# Fitting a nanobody to a putative sigma-54 modulation protein

A face made mostly of β-strands poses an awkward chemical problem. Here, hydrophobic side chains lie among hydroxyls, amides and charged groups, so a binder must cover the greasy patches without leaving polar groups buried and unpaired. The target is a putative sigma-54 modulation protein from Vibrio caribbeanicus, possibly one domain of it, and the binder is a 116-residue nanobody.

Target sequence: MKINITGKNIEVTSAIRTHIESKFKKLEKWQADIISCQTSFCEEPNKQKKFEAIITVPKGQLFASAVNDDLYIAVNEVEQKLERQLNKLRHKPEARRTDKPELFEETE

Starting nanobody: EVQLVESGGGQVETGGSLRLSCQASGSVSSIKVMAWFRQRPGKEREFVATIFISAGSTTYGSSVKGRFTISRDNAKSTVYLQMNSLKPEDTAVYYCYAGFEGSGSWGQGTQVTVSS

Folding the sequences together gives this model.
Amino acid sequence: MKINITGKNIEVTSAIRTHIESKFKKLEKWQADIISCQTSFCEEPNKQKKFEAIITVPKGQLFASAVNDDLYIAVNEVEQKLERQLNKLRHKPEARRTDKPELFEETE
Amino acid sequence: EVQLVESGGGQVETGGSLRLSCQASGSVSSIKVMAWFRQRPGKEREFVATIFISAGSTTYGSSVKGRFTISRDNAKSTVYLQMNSLKPEDTAVYYCYAGFEGSGSWGQGTQVTVSS
């Protein structure tokens, strides 16, 4: 899975890139649904690190963010949030659409 | 709750330009990303462009990179898509999308038609 990584005021080192790629490997089981993955780093006040990620899927985009003193922990939290969203999209589409049929397949 | 209103669609000749607008209203401070998607005739909805609200970074689909530019007016919670060098293959319904923590909202779409 190709991951675009942008740092606003944090250098994107090879160590950071490797960590993101390794952690986001868990998302590869949904790769047939994933069109692209873009991520962004930003340093907040008080040395907090913000990590944001967006996964583009055929029906839209999935967004997650986290802030932590440790950038590596922020990445882990974002991956977990995205995994939960992908699980909802993949594992229970028919059950949720049955509860609200007019919202999903007829929108254009 | 966020509402999205697209405008600026229409018919244009090959090589021409159009500028799409998407105005967000409601709980706009919760928006984390804004994006454009399109659905070409007989195709699945596809990614066009994204802007991260906090970082200001932008990304583009490969078929539009270099021709389309996403931008925003921070004061008005409005996102634009400048579409240049339009081709018949760009004919589609263009959808605005706003992403929040854990969810997102779609606009109703605006038709862009590029004639030969």

All structures, and all gains or losses in binding, are computed rather than measured. Numbering is sequential along each chain and follows no antibody scheme. Each mutant is made from, and compared with, the best design so far, called the template.

## S57N and G102E

Binder Ser57 in CDR2 rests on target Thr6, while Gly102 in CDR3 grazes target Phe63. Our model suggests that S57N with G102E does not appreciably affect recognition. Asn57 keeps the Thr6 contact, and Glu102 forms a salt bridge with target Arg84, which may be too exposed to add much. The template stays.

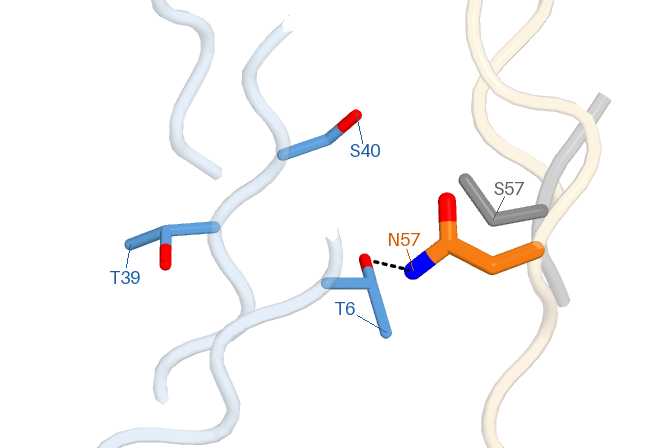
S57N near target Thr6, Thr39 and Ser40, with the old side chain gray, the new one orange and target residues blue. These views use one predicted model apiece and draw its polar contacts as dashes; some don't hold up in repeat predictions, and the text doesn't count them.

## F52R

Binder Phe52 in CDR2 lies across target Gln38, Ser40, Glu52 and Ile54. The F52R variant is predicted to be less able to bind and is dropped. No reliable pose emerges. Despite the nearby glutamate, this spot probably suits a nonpolar side chain better than a charge that is costly to bury.

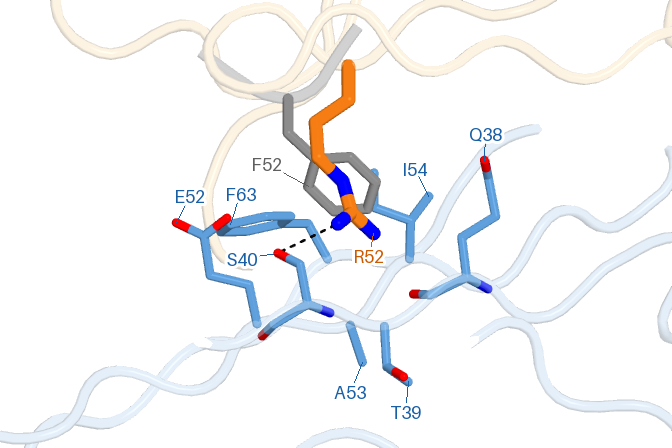
F52R with target Gln38, Ser40, Glu52 and Ile54.

## K32L and G102L

Binder Lys32 in CDR1 leans on target Phe63, which Gly102 only brushes. For mutant K32L/G102L, predicted binding is diminished, and the template stays. The model cannot place this binder with confidence. Extra hydrophobicity beside an aromatic ring is evidently no guarantee, though neither leucine can be singled out.

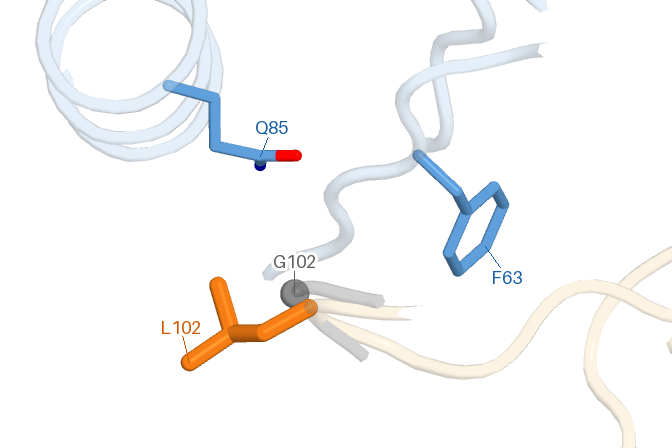
G102L with target Phe63 and Gln85.

## F100V

Binder Phe100 in CDR3 makes only a glancing contact with target Phe63. F100V is expected to bind about as tightly as the template and is not kept. Val100 has no consistent partner, and the pose shifts: binder Thr59 trades packing on target Gln38 for a hydrogen bond, while binder Phe47 leaves target Thr56 and binder Thr50 loses its bond to target Gln61. The ring at 100 seems dispensable.

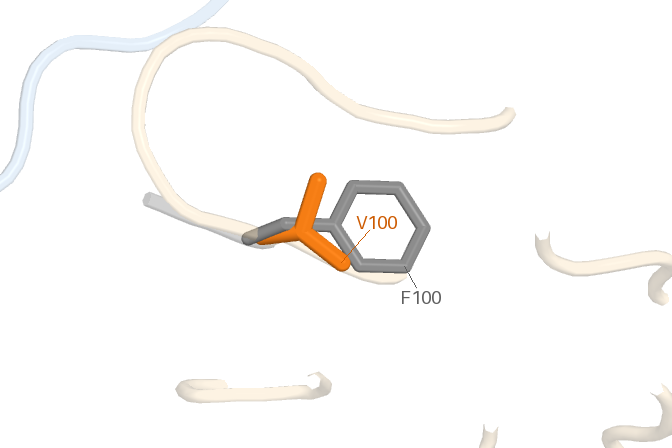
F100V, with the old binder laid onto the new pose and no target residue close enough to draw.

## E101V

Binder Glu101 in CDR3 hydrogen-bonds to target Ser65 and forms a salt bridge with target Lys81. With E101V installed, the nanobody is predicted to be an inferior binder, so glutamate stays. No convincing complex forms, plausibly because short, nonpolar valine can make neither interaction.

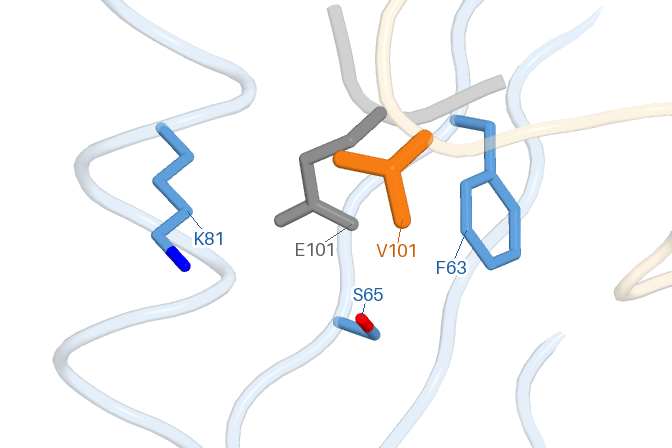
E101V with target Phe63, Ser65 and Lys81.

## S57H

Binder Ser57 sits against target Thr6. If S57H is made, binding is likely to be comparable. His57 adds a hydrogen bond to Thr6, but binder Thr59 no longer packs on target Gln38, and the two changes may cancel. The template is unchanged.

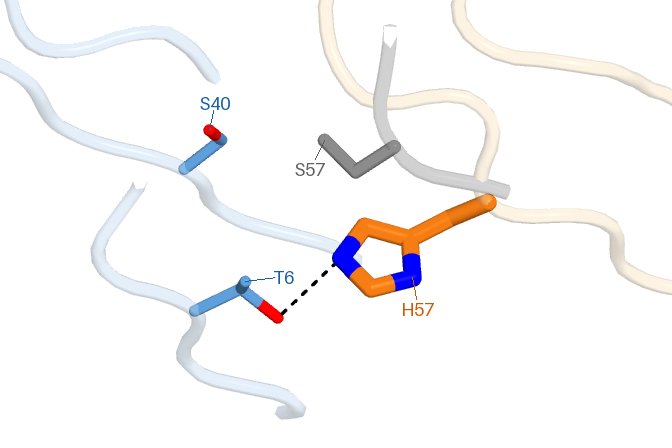
S57H with target Thr6 and Ser40.

## F52R and G102L

Binder Phe52 covers the patch around target Ile54, and Gly102 skims target Phe63. Our model suggests that F52R with G102L hinders recognition, and the pair is discarded. The pose is unresolved. Since F52R is unfavorable alone, this says little about Leu102 except that it offers no rescue.

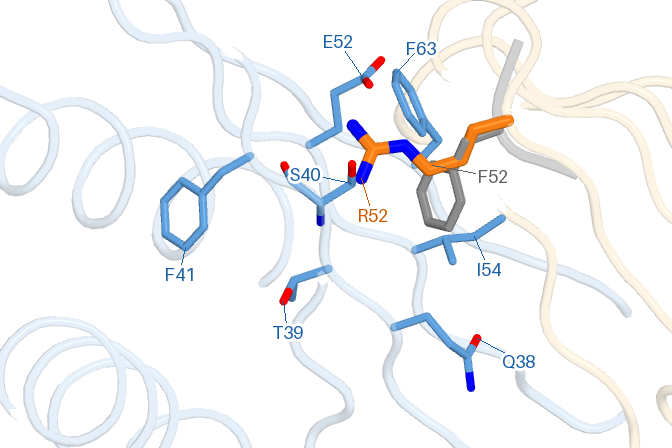
F52R with target Gln38, Ser40, Glu52 and Ile54, the mutant laid onto the template's pose.

## S54H and G102R

Binder Ser54 in CDR2 lightly touches target Lys8, Lys50 and Glu52, as Gly102 does target Phe63. The S54H/G102R variant is predicted to be about as able to bind, and the template stays. His54 packs on target Cys42 and Lys50 and hydrogen-bonds to Glu44, but binder Ala55 loses its backbone bond to target Lys8. Arg102 just reaches target Lys88. Position 102 has now accepted either charge in paired mutants, suggesting a peripheral role.

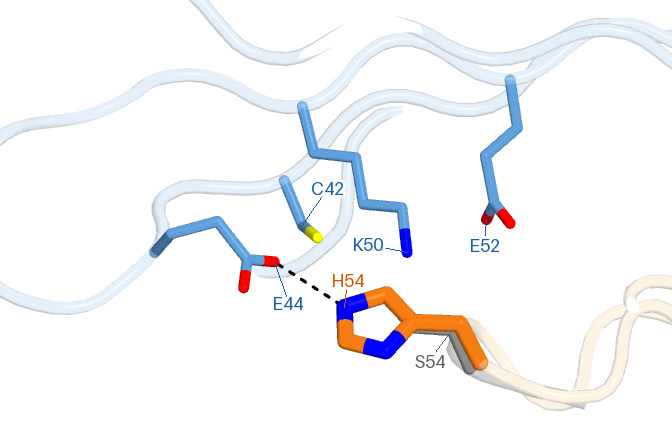
S54H with target Cys42, Glu44, Lys50 and Glu52.

## F52M and G104S

Binder Phe52 contacts target Gln38, Ser40, Glu52 and Ile54, whereas Gly104 in CDR3 has no regular partner. For mutant F52M/G104S, predicted binding is enhanced, and it becomes the template.

Met52 lies on target Thr39, Ser40, Glu52 and Ile54, while Ser104 stays out of steady contact. The pose shifts. Binder Phe47 reaches target Ile35, and binder Ser54 and Ser57 hydrogen-bond to target Glu52 and Gln38, respectively. Binder Phe37 leaves target Thr56, and Ala55 loses its bond to target Lys8. Flexible, uncharged methionine may let CDR2 settle better against the strands, but the two mutations are not tested separately.

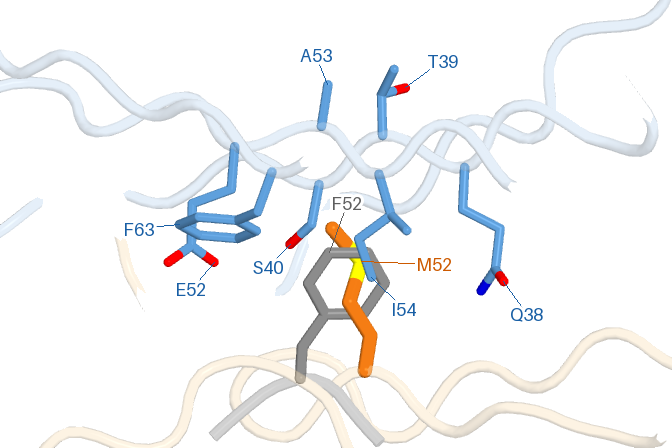
F52M with target Gln38, Thr39, Ser40, Glu52 and Ile54.

## T50S

Binder Thr50 in CDR2 hydrogen-bonds to target Gln61. T50S is expected to bind more loosely and is not adopted. Ser50 keeps the bond, so the contacts do not explain the loss. Threonine's methyl group may fill space or orient the hydroxyl.

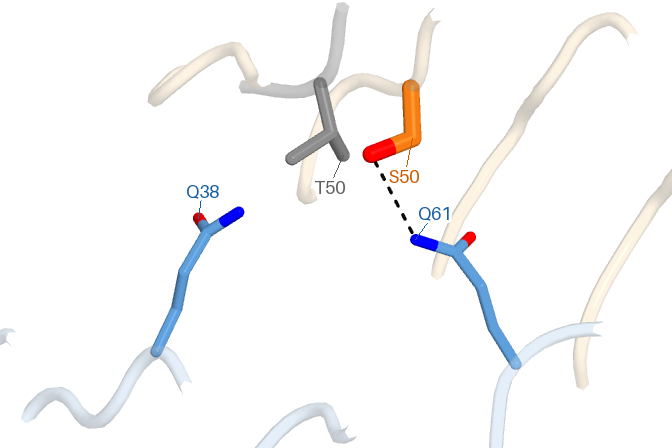
T50S with target Gln38 and Gln61.

## A55L and T58N

In CDR2, binder Ala55 now rests on target Thr6, and Thr58 grazes target Gln38. With A55L and T58N installed, the nanobody is modelled as a roughly equivalent binder, and the template stays. Leu55 spreads over target Lys8, Ser40, Phe41, Cys42 and Glu52, with a backbone bond to Lys8, while Asn58 remains marginal.

The pose shifts, and binder Ser57 switches its hydrogen bond from target Gln38 to Ser40. Other contacts form, but binder Phe47 and Glu101 lose their packing on target Ile35 and Phe63, respectively. Local gains seem to be paid for elsewhere.

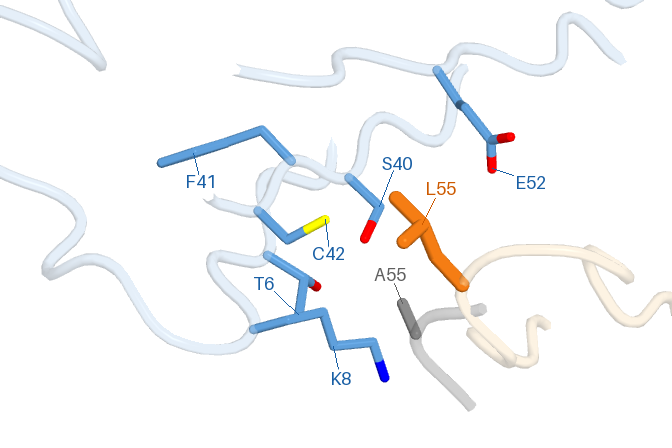
A55L with target Thr6, Lys8, Ser40, Phe41, Cys42 and Glu52.

## E101D

Binder Glu101 now packs on target Phe63 and hydrogen-bonds to both the side chain and backbone of target Ser65. If E101D is made, binding is likely to be poorer, so it is dropped. No trustworthy pose is found. Aspartate keeps the charge but is one methylene shorter; taken with E101V, this suggests that reach matters here.

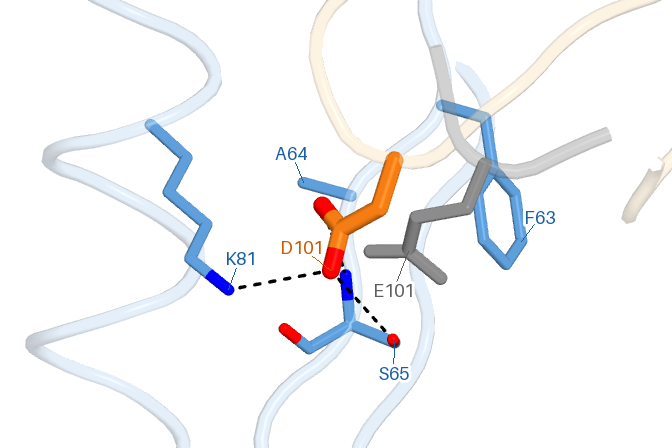
E101D with target Phe63, Ala64, Ser65 and Lys81.

## V33Y and Y97M

Binder Val33 in CDR1 touches target Ile54. Binder Tyr97 in CDR3 packs on target Gln61 and hydrogen-bonds to its backbone. Our model suggests that V33Y with Y97M enhances recognition, and both are carried forward.

Tyr33 contacts target Ile54, Gln61 and Phe63 and takes over bonding to the Gln61 backbone, while Met97 keeps only the packing. Binder Phe47 moves from target Ile35 to Gln61, and binder Ser54 loses its bond to target Glu52. A hydroxyl at 33 may help, though the pair shares the credit.

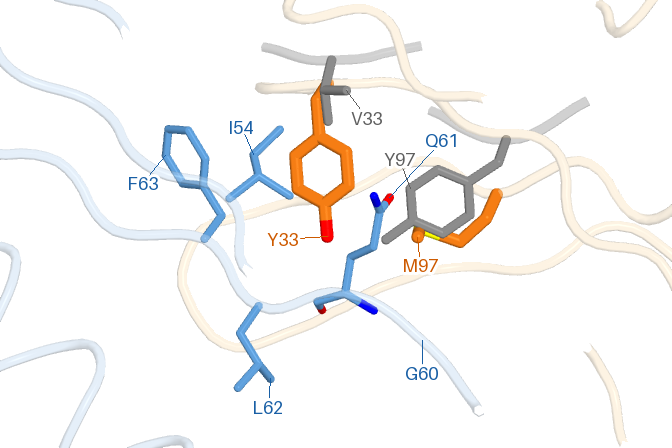
V33Y and Y97M with target Ile54, Gly60, Gln61 and Phe63.

## Y33S

Binder Tyr33 spans target Ile54, Gln61 and Phe63 and bonds to the Gln61 backbone. The Y33S variant is predicted to be better able to bind and becomes the template. Ser33 simply hydrogen-bonds to Gln61. In the shifted pose, binder Phe37 and Phe47 leave Gln61 for target Lys59 and Ile35, respectively, and binder Lys32 comes near the like-charged target Lys50. A small hydroxyl side chain may serve Gln61 without the crowding of a ring.

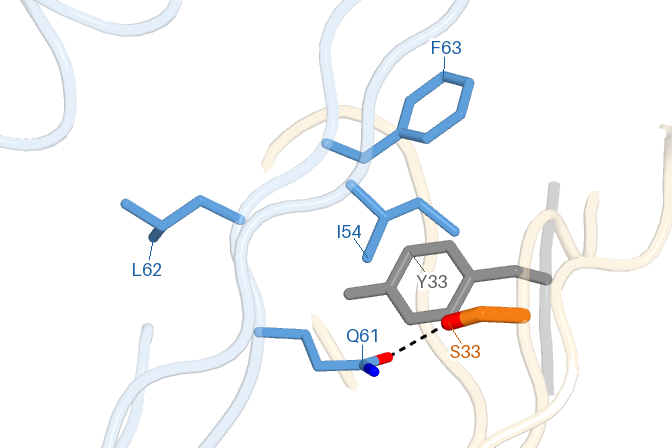
Y33S with target Ile54, Gln61, Leu62 and Phe63.

## T50Y

Binder Thr50 still hydrogen-bonds to target Gln61. For mutant T50Y, predicted binding is greatly diminished, and threonine stays. The model finds no dependable arrangement, probably because the ring does not fit. With serine also unfavorable, this position appears closely matched to threonine's size.

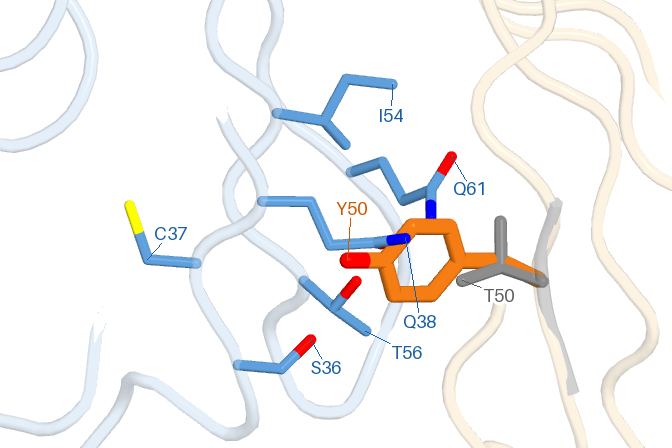
T50Y with target Gln38, Ile54, Thr56 and Gln61, the mutant laid onto the template's pose.

## M97Y

Binder Met97 packs against target Gln61. M97Y is expected to bind more tightly and becomes the template. The restored tyrosine covers target Gly60 and Gln61 and regains the Gln61 backbone bond. Binder Lys32 no longer sits near target Lys50, and binder Phe37 leaves target Lys59. Tyrosine probably helps by combining a flat surface with a hydroxyl, which hints that the earlier V33Y/Y97M gain came from position 33.

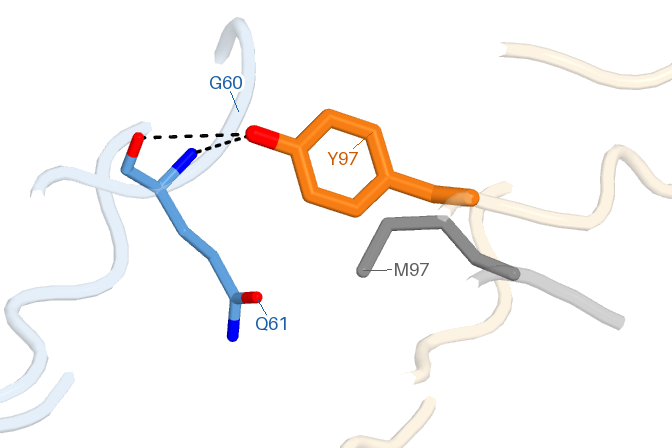
M97Y with target Gly60 and Gln61.

## Y97R and S105D

Binder Tyr97 lies on target Gly60 and Gln61 and bonds to the Gln61 backbone, while Ser105 in CDR3 has no lasting contact. With Y97R and S105D installed, the nanobody is predicted to be an inferior binder, and the template stays.

Arg97 packs on and hydrogen-bonds to Gln61 but lacks the backbone bond and the Gly60 contact, and Asp105 finds no steady partner. Binder Lys32 again approaches target Lys50. The resemblance to Met97 points to the missing tyrosine, although Asp105 may contribute.

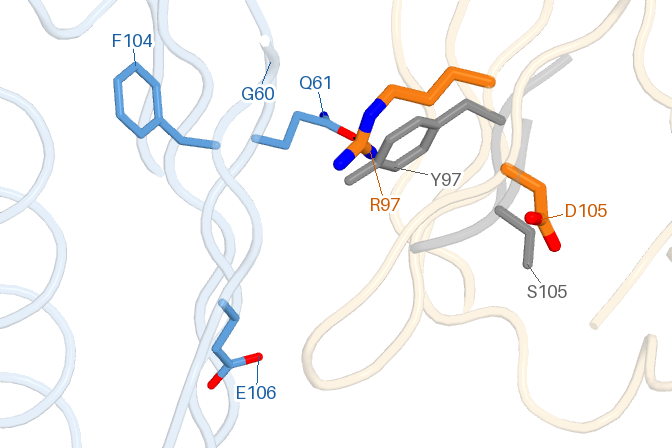
Y97R and S105D with target Gly60, Gln61, Phe104 and Glu106.

## What this target wants from a binder

The best design overall is the M97Y mutant, which differs from the start by V33S, F52M and G104S. It is predicted to bind far better than the starting nanobody, and its interface is modelled with confidence.

Final nanobody: EVQLVESGGGQVETGGSLRLSCQASGSVSSIKSMAWFRQRPGKEREFVATIMISAGSTTYGSSVKGRFTISRDNAKSTVYLQMNSLKPEDTAVYYCYAGFEGSSSWGQGTQVTVSS

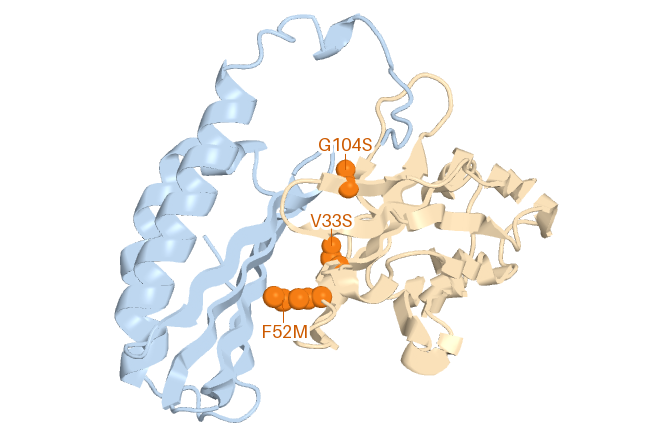
The final complex, with the target pale blue, the binder pale orange and side chains that differ from the start as orange spheres.

The predictions favor surrounding target Gln61 with hydroxyls from the binder: a small serine at 33, a threonine at 50, and a tyrosine at 97 that reaches the backbone and covers target Gly60. At binder position 52 they favor an uncharged, hydrophobic side chain over the patch from target Gln38 to Ile54, with methionine, introduced alongside Ser104, in the best design. Binder Ser54 and Ser57 add hydrogen bonds to target Glu52 and Gln38, and framework Phe37 and Phe47 cover target Gly60, Ile35 and Thr56.

They also favor keeping a full-length glutamate at binder position 101, although in the final pose it only packs on target Phe63, as does binder Lys32. Binder positions 55, 57, 58, 100 and 102 tolerate some change without predicted gain.

The predictions argue against arginine at 52, a smaller or much larger residue at 50, a shorter one at 101, giving up Tyr97 once Ser33 is present, and paired leucines at 32 and 102. On this face, extra contacts alone are a poor guide to predicted binding.